# Reading a minibinder interface on glycine cleavage system protein H

A phenylalanine sits on a strand of this target, glycine cleavage system protein H from Eubacteriales, flanked by a methionine and a leucine, with charged side chains nearby. The binder is a 70-residue miniprotein. All structures and outcomes here come from comparing computed models, with nothing measured.

Target sequence: MENNTLYSKNHIWVKTDGDLVYMGISNFAQERMKSVMFLNLEDSGSVIHQGDKFGDIESIKTVADLISPVEGIIDEVNEALIDDPDLINDGAEQCWLVKIKNASLSADLMNAETYAECKENL

Starting binder: PPRRYRNRKAELPLTEDQARQLRAALAAASAAAAPEDVRDIYRFIEPRGLDVRIEPLGGGRYLLIHEVPQ

The two are predicted to dock like this:
Amino acid sequence: MENNTLYSKNHIWVKTDGDLVYMGISNFAQERMKSVMFLNLEDSGSVIHQGDKFGDIESIKTVADLISPVEGIIDEVNEALIDDPDLINDGAEQCWLVKIKNASLSADLMNAETYAECKENL
Amino acid sequence: PPRRYRNRKAELPLTEDQARQLRAALAAASAAAAPEDVRDIYRFIEPRGLDVRIEPLGGGRYLLIHEVPQ
């Protein structure tokens, strides 16, 4: 079992699988925003730079911008999540939002241990 | 544009008390008399201009349904 998940200061988890990089929101972020109601994402083919907004999530409590710690090109958007954002409420770290090709990861990404220690202060 | 949502429905389970109080808030166009959890839902709905229905699920549970205008 591999634990290669990295986390950004904007609460984005990042997993590499082969040539693709997957991104989503951390469980911590989902728990703080409560019930996710709407998910908005940039389209496949969009060029993303580190620090760019690639979408947003709307919940009863708040709206969270999705800020990418990865540069590259959106290869695929998770259409099932856009059509049913409630799935995120059952396990955000099991719900990838986008797959990125030609990806370059931010040097600021944290391993799970580091993220767990500082997540509440981000 | 107001059309930011692709999902045509967004569903939120409600207790019977929440459903009753949310219906009252919607009819009054004010959540001032509602408990905080109901006020949060009203404040989510109102500025977004959502078309909502509150429908029973059975067993004393209800479902808030939003339909995205086309």

Initially, the binder's Ala10, Phe44, Leu50 and His66 surround target Phe38, while its Leu12 and Ile41 rest against target Ile60. Binder Arg4 and Arg48 form salt bridges with target Glu58, and binder Asp40 with target Lys61. Edits always refer to the binder, and each variant is compared with the parent, the best design up to that point.

## 1. Asn7 to Val, Arg48 to His, Leu50 to Met

This variant ranks lower than the parent and has no reliable pose. Loop residue Asn7 has no steady contact to lose, but helical Arg48 pairs with target Glu58, and loop residue Leu50 lies against target Phe38. Histidine is shorter and mostly neutral, so a lost salt bridge is one plausible cost. The parent stays.

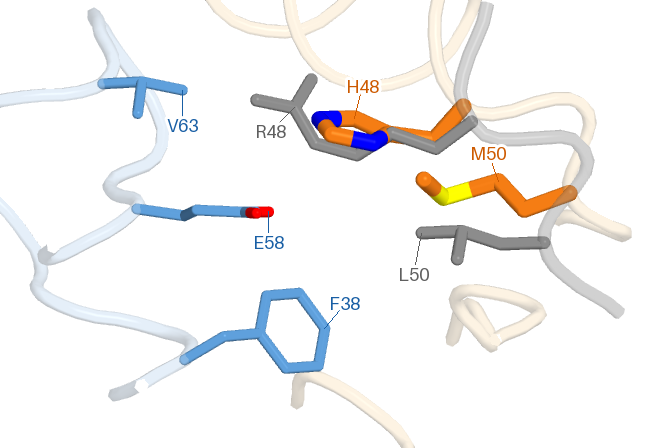
Arg48 to His and Leu50 to Met near target Phe38, Glu58 and Val63, with old side chains gray, new ones orange and target residues blue. Throughout, dashed lines are the polar contacts of just the one model drawn; the discussion ignores those that don't recur across predictions.

## 2. Arg4 to Lys, Phe44 to Asn

The modelled interface deteriorates sharply, leaving no convincing placement. In the parent, helical Phe44 covers target Met37, Phe38 and the stretch from Glu58 to Ile60, a surface that small, polar asparagine is unlikely to fill. Lysine keeps the charge of Arg4 but may pair less well with target Glu58. Neither edit is kept.

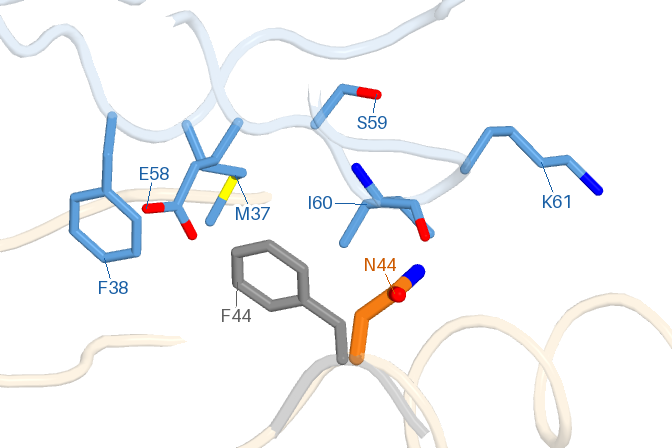
Phe44 to Asn, overlaid on the parent's pose, with target Met37, Phe38 and Glu58 through Lys61.

## 3. Arg4 to Lys, Ile41 to Thr

Predicted affinity is much lower, and the model cannot settle on a pose. Threonine shrinks the helical side chain that meets target Ile60 and puts a hydroxyl into a greasy contact. The lysine, shared with variant 2, is also suspect, though it never appears alone. The parent is unchanged.

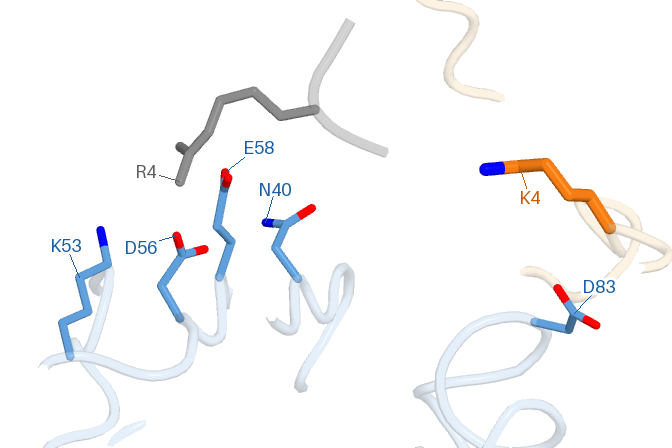
Arg4 to Lys, overlaid on the parent's pose, with target Asn40, Lys53, Asp56, Glu58 and Asp83.

## 4. Asn7 to Asp, Ala10 to Val, Glu11 to His

The calculation favors this variant, and the pose shifts. On the binder's first strand, Ala10 touches only target Phe38, whereas the larger Val10 also reaches Met37. Positions 7 and 11 have no steady contact before or after. Extra hydrophobic packing is the likeliest explanation, though the valine is not isolated. All three edits carry forward.

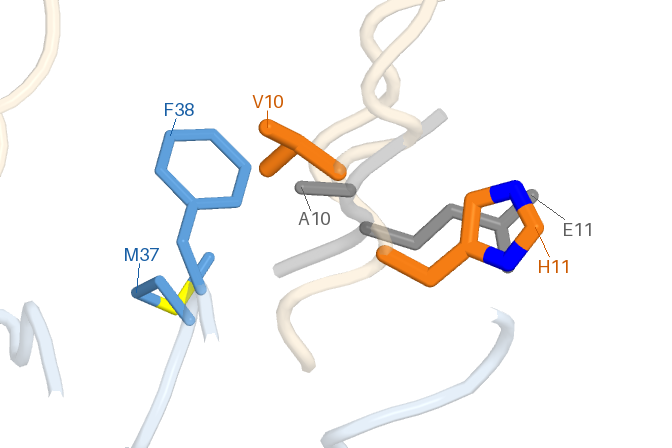
Ala10 to Val and Glu11 to His beside target Met37 and Phe38.

## 5. Asp7 to Asn, His66 to Met

The modelled interface improves greatly. Neither old side chain holds a steady contact in the parent. The restored Asn7 now hydrogen bonds to the backbone of target Met37 and nestles against Phe38, Asp83 and Pro85, while Met66, on the binder's third strand, meets target Met37. An amide can donate a hydrogen bond where a carboxylate cannot, and it avoids repelling target Asp83.

The loop also trades partners. Binder Arg6 gains salt bridges to target Glu79 and Asp83 and packing with Ile82, while binder Arg8 releases target Phe38 and Asn40. Asn7 has no such role in the starting design, so its value seems to depend on context. This becomes the parent.

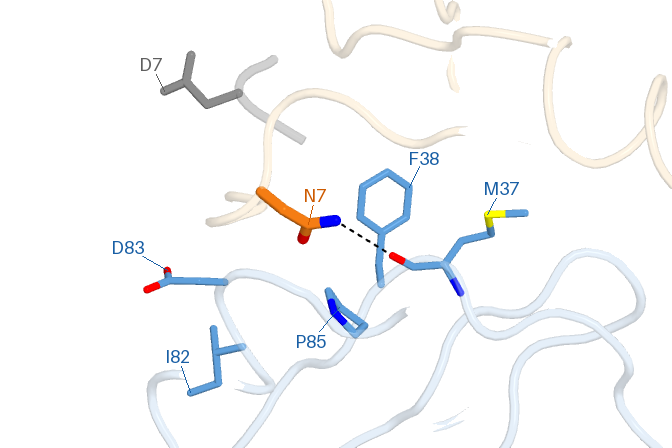
Asp7 to Asn, with the old binder overlaid on the new pose, near target Met37, Phe38, Ile82, Asp83 and Pro85.

## 6. Tyr5 to Phe, Ile41 to Met, Arg48 to Asp

This combination is predicted to bind far more weakly, with no dependable pose. Loop residue Tyr5 lies against target Phe38 and hydrogen bonds to Glu58, and phenylalanine lacks its hydroxyl. Asp48 replaces a salt bridge to that same glutamate with a like charge, while Met41 alters the contact with target Ile60. Any could contribute, and all are dropped.

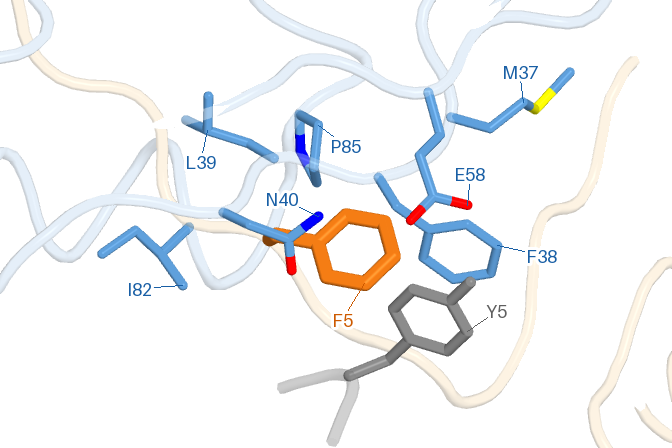
Tyr5 to Phe, overlaid on the parent's pose, with target Met37 through Asn40, Glu58, Ile82 and Pro85.

## 7. Tyr5 to Phe, Val68 to Ala

The variant ranks far lower and lacks a trustworthy pose. The tyrosine hydroxyl is missing again, and alanine trims a loop side chain that leans on target Phe38. Small losses on both counts may add up. The parent stands.

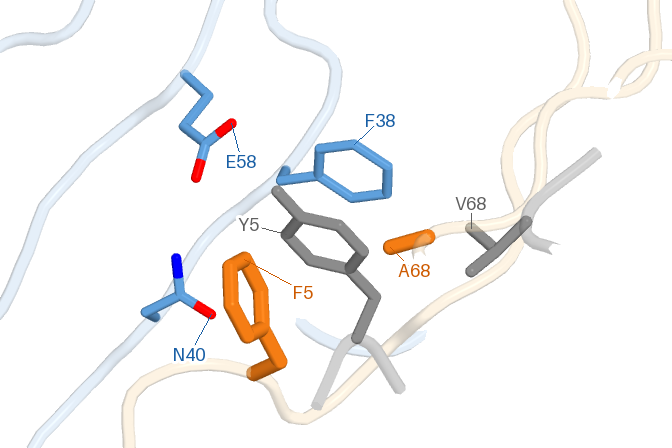
Tyr5 to Phe and Val68 to Ala around target Phe38, Asn40 and Glu58.

## 8. Tyr5 to Met, His11 to Tyr, Glu36 to Asp

These edits are strongly disfavored by the calculation, and placement becomes uncertain. Methionine offers neither the ring nor the hydroxyl that Tyr5 presents to target Phe38 and Glu58. Shortening helical Glu36 may strain its salt bridge with target Lys61. His11 only grazes target Met37, making it a less obvious cause. Nothing is retained.

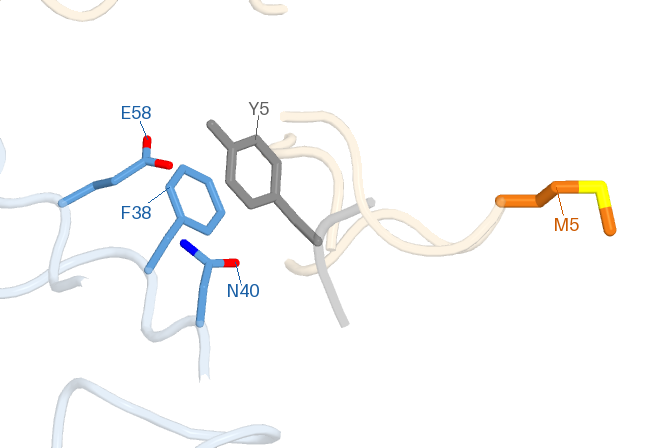
Tyr5 to Met, overlaid on the parent's pose, with target Phe38, Asn40 and Glu58.

## 9. Phe44 to Lys, Val68 to Leu

Predicted affinity falls steeply, and no clear pose emerges. Lysine brings a charge to the largely nonpolar patch of target Met37, Phe38, Ser59 and Ile60 that Phe44 covers. Leucine stays hydrophobic but changes the shape presented to target Phe38. Both are discarded.

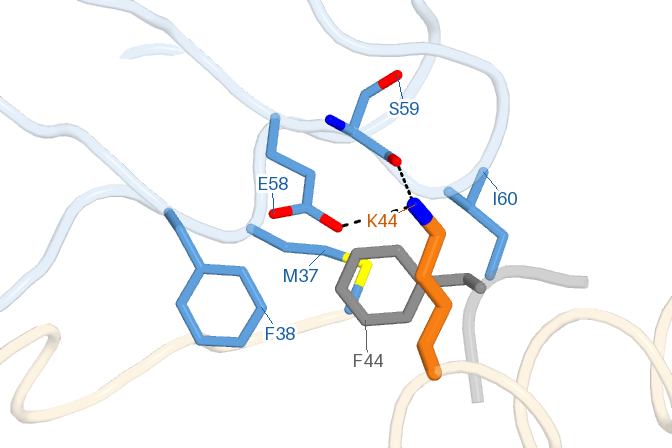
Phe44 to Lys among target Met37, Phe38, Glu58, Ser59 and Ile60.

## 10. Arg6 to Val, His11 to Met

Here the binder is predicted to bind more tightly. Position 6 gives up its salt bridges to target Glu79 and Asp83, and the valine tucks among target Leu39, Leu41, Val77, Leu81 and Ile82. Its backbone hydrogen bonds to that of target Leu39, and binder Arg4 gains a similar bond to target Leu41, plus packing with Leu41 and Glu42.

The loop now runs along the target much like an added strand, which apparently outweighs binder Tyr5 losing target Glu58 and binder Leu12 losing target Ile60. Met11 loses even the light touch of His11 on target Met37, so the contacts point to the valine without isolating it. Both edits enter the parent.

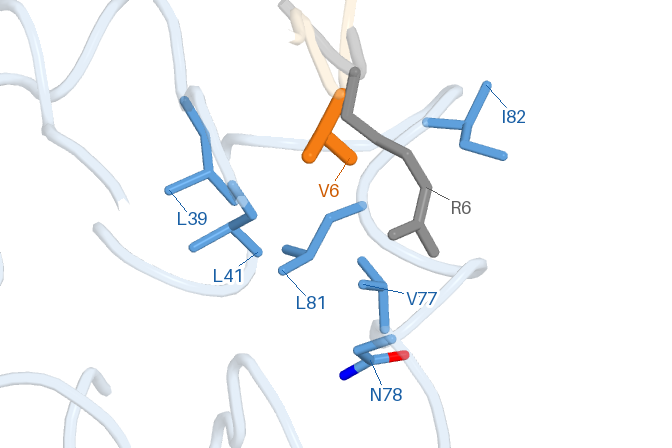
Arg6 to Val, with the old binder overlaid on the new pose, among target Leu39, Leu41, Val77, Asn78, Leu81 and Ile82.

## 11. Arg4 to Glu, Leu50 to Arg

The variant ranks far below the parent, without a credible pose. Arg4 by now forms salt bridges with target Glu42 and Asp43, which would probably repel a glutamate. Arginine at 50 also makes a hydrophobic neighbor of target Phe38 charged. Neither edit survives.

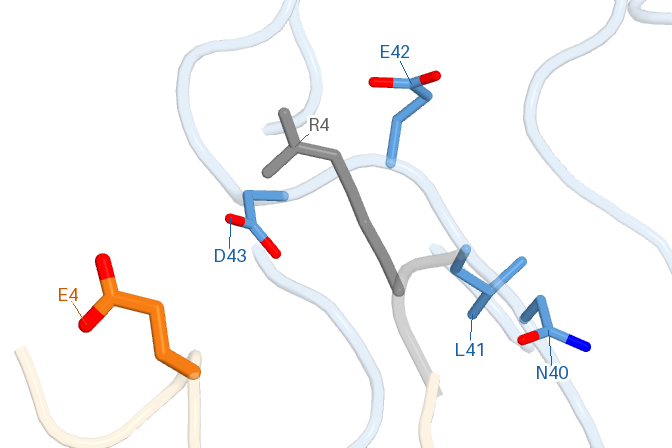
Arg4 to Glu, overlaid on the parent's pose, facing target Asn40 through Asp43.

## 12. Asn7 to Glu, Val10 to Ala, Met66 to Leu

The modelled interface deteriorates badly, and the pose shifts. Asn7 hydrogen bonds to the backbone of target Met37 and Leu39 and contacts Phe38, Ile82 and Pro85, whereas Glu7 holds nothing steadily. Ala10 keeps the same partners as Val10, and position 66 is marginal either way.

Binder Arg3 loses its salt bridges to target Asp56 and Glu58, and binder Arg4 loses its backbone bond to target Leu41. Binder Arg8 returns to target Phe38 and Asn40, as with Asp7, suggesting that an acid at 7 cannot anchor the loop. The parent stays.

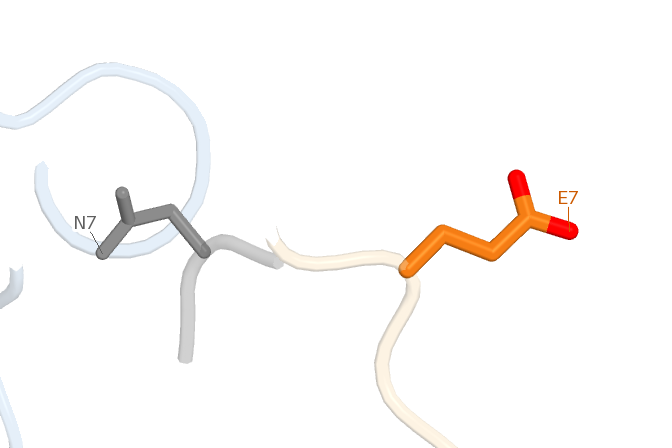
Asn7 to Glu, with the old binder overlaid on the new pose and no target residue near enough to draw.

## 13. Val6 to Ile, Asp40 to Trp

Much weaker binding is predicted, and the pose is unresolved. Isoleucine's extra carbon may crowd the target pocket around Leu39, Leu41 and Ile82. However, tryptophan also removes the salt bridge from helical Asp40 to target Lys61, so the pocket's size limit remains uncertain. Both edits are dropped.

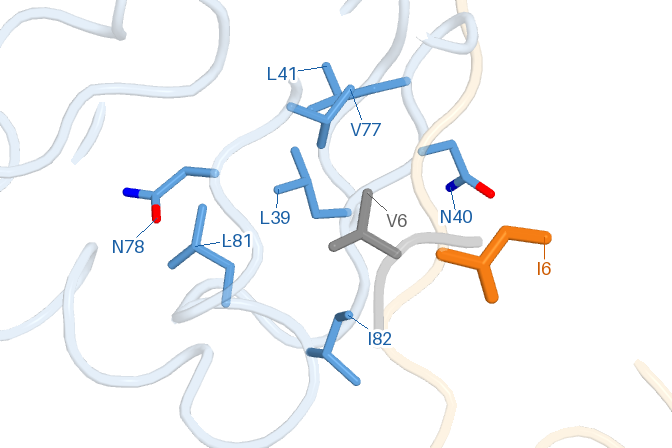
Val6 to Ile, overlaid on the parent's pose, with target Leu39 through Leu41, Val77, Asn78, Leu81 and Ile82.

## 14. Arg4 to Tyr, Phe44 to Leu

The calculation strongly disfavors this pair and finds no firm placement. Tyrosine cannot replace the salt bridges to target Glu42 and Asp43. Leucine is hydrophobic but probably covers less of target Met37, Phe38 and Ile60 than a ring does. The parent remains.

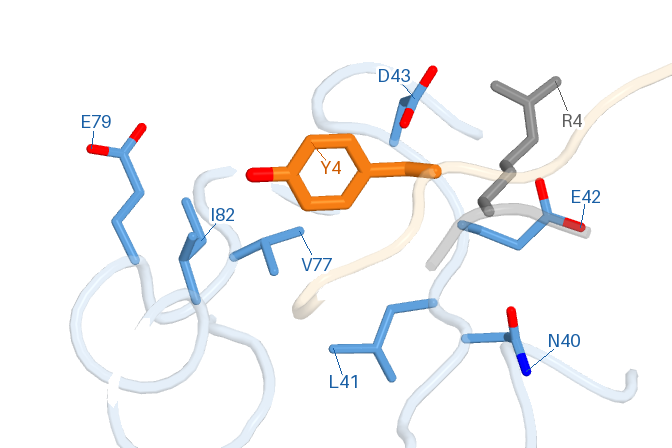
Arg4 to Tyr near target Asn40 through Asp43, Val77, Glu79 and Ile82.

## 15. Tyr5 to His, Glu36 to Pro

Predicted affinity is far lower, with the pose in doubt. Tyr5 now lies against target Phe38 and Asn40, with a backbone hydrogen bond to the latter, and histidine's smaller, more polar ring may fit less well. Proline removes a salt bridge to target Lys61 and could disturb the binder's helix. Neither is adopted.

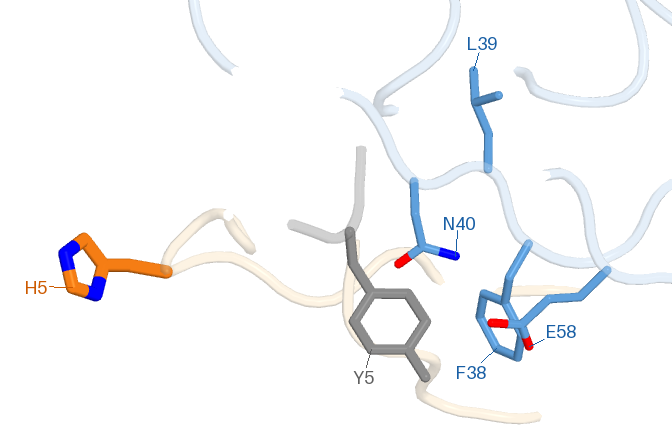
Tyr5 to His, overlaid on the parent's pose, beside target Phe38, Leu39, Asn40 and Glu58.

## 16. Arg4 to Trp, Lys9 to Arg

This variant ranks much lower. Trp4 keeps the backbone bond to target Leu41 but loses the arginine's packing and its salt bridges to target Glu42 and Asp43. Strand position 9 only brushes target Phe38 and Pro85 with either residue, so the loss most likely comes from position 4. The parent is kept.

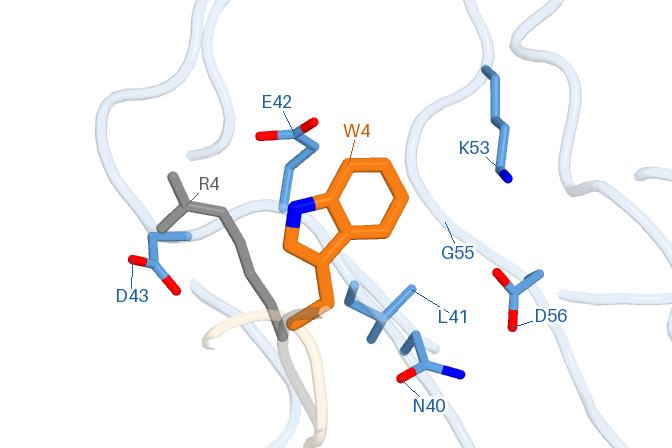
Arg4 to Trp with target Asn40 through Asp43, Lys53, Gly55 and Asp56.

## What this target wants from a binder

The best design is variant 10, which ranks far above the start and has a confidently predicted interface. Its net edits are Arg6 to Val, Ala10 to Val, Glu11 to Met and His66 to Met.

Final binder: PPRRYVNRKVMLPLTEDQARQLRAALAAASAAAAPEDVRDIYRFIEPRGLDVRIEPLGGGRYLLIMEVPQ

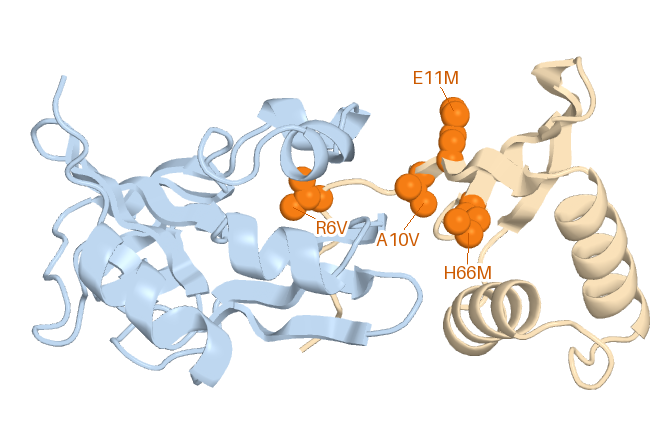
The final complex, with the target pale blue, the binder pale orange and side chains that differ from the start as orange spheres.

The predictions favor a binder loop that pairs its backbone with the target strand from Met37 to Leu41. Along that loop they favor arginines at 3 and 4 facing target acids, tyrosine at 5, a compact hydrophobe at 6 for the pocket beside target Ile82, and asparagine at 7 to bond with the target backbone.

Around target Met37 and Phe38, the models prefer hydrophobic cover from binder Val10, Leu12, Phe44, Leu50 and Val68. At the edges, binder Arg48 complements target Glu58, and binder Glu36 and Asp40 complement target Lys61.

The calculations argue against acids at 4, 7 or 48, aromatics at 4, smaller or polar residues at 44, and replacing Tyr5. Because every variant combines edits, these preferences are inferences rather than isolated effects.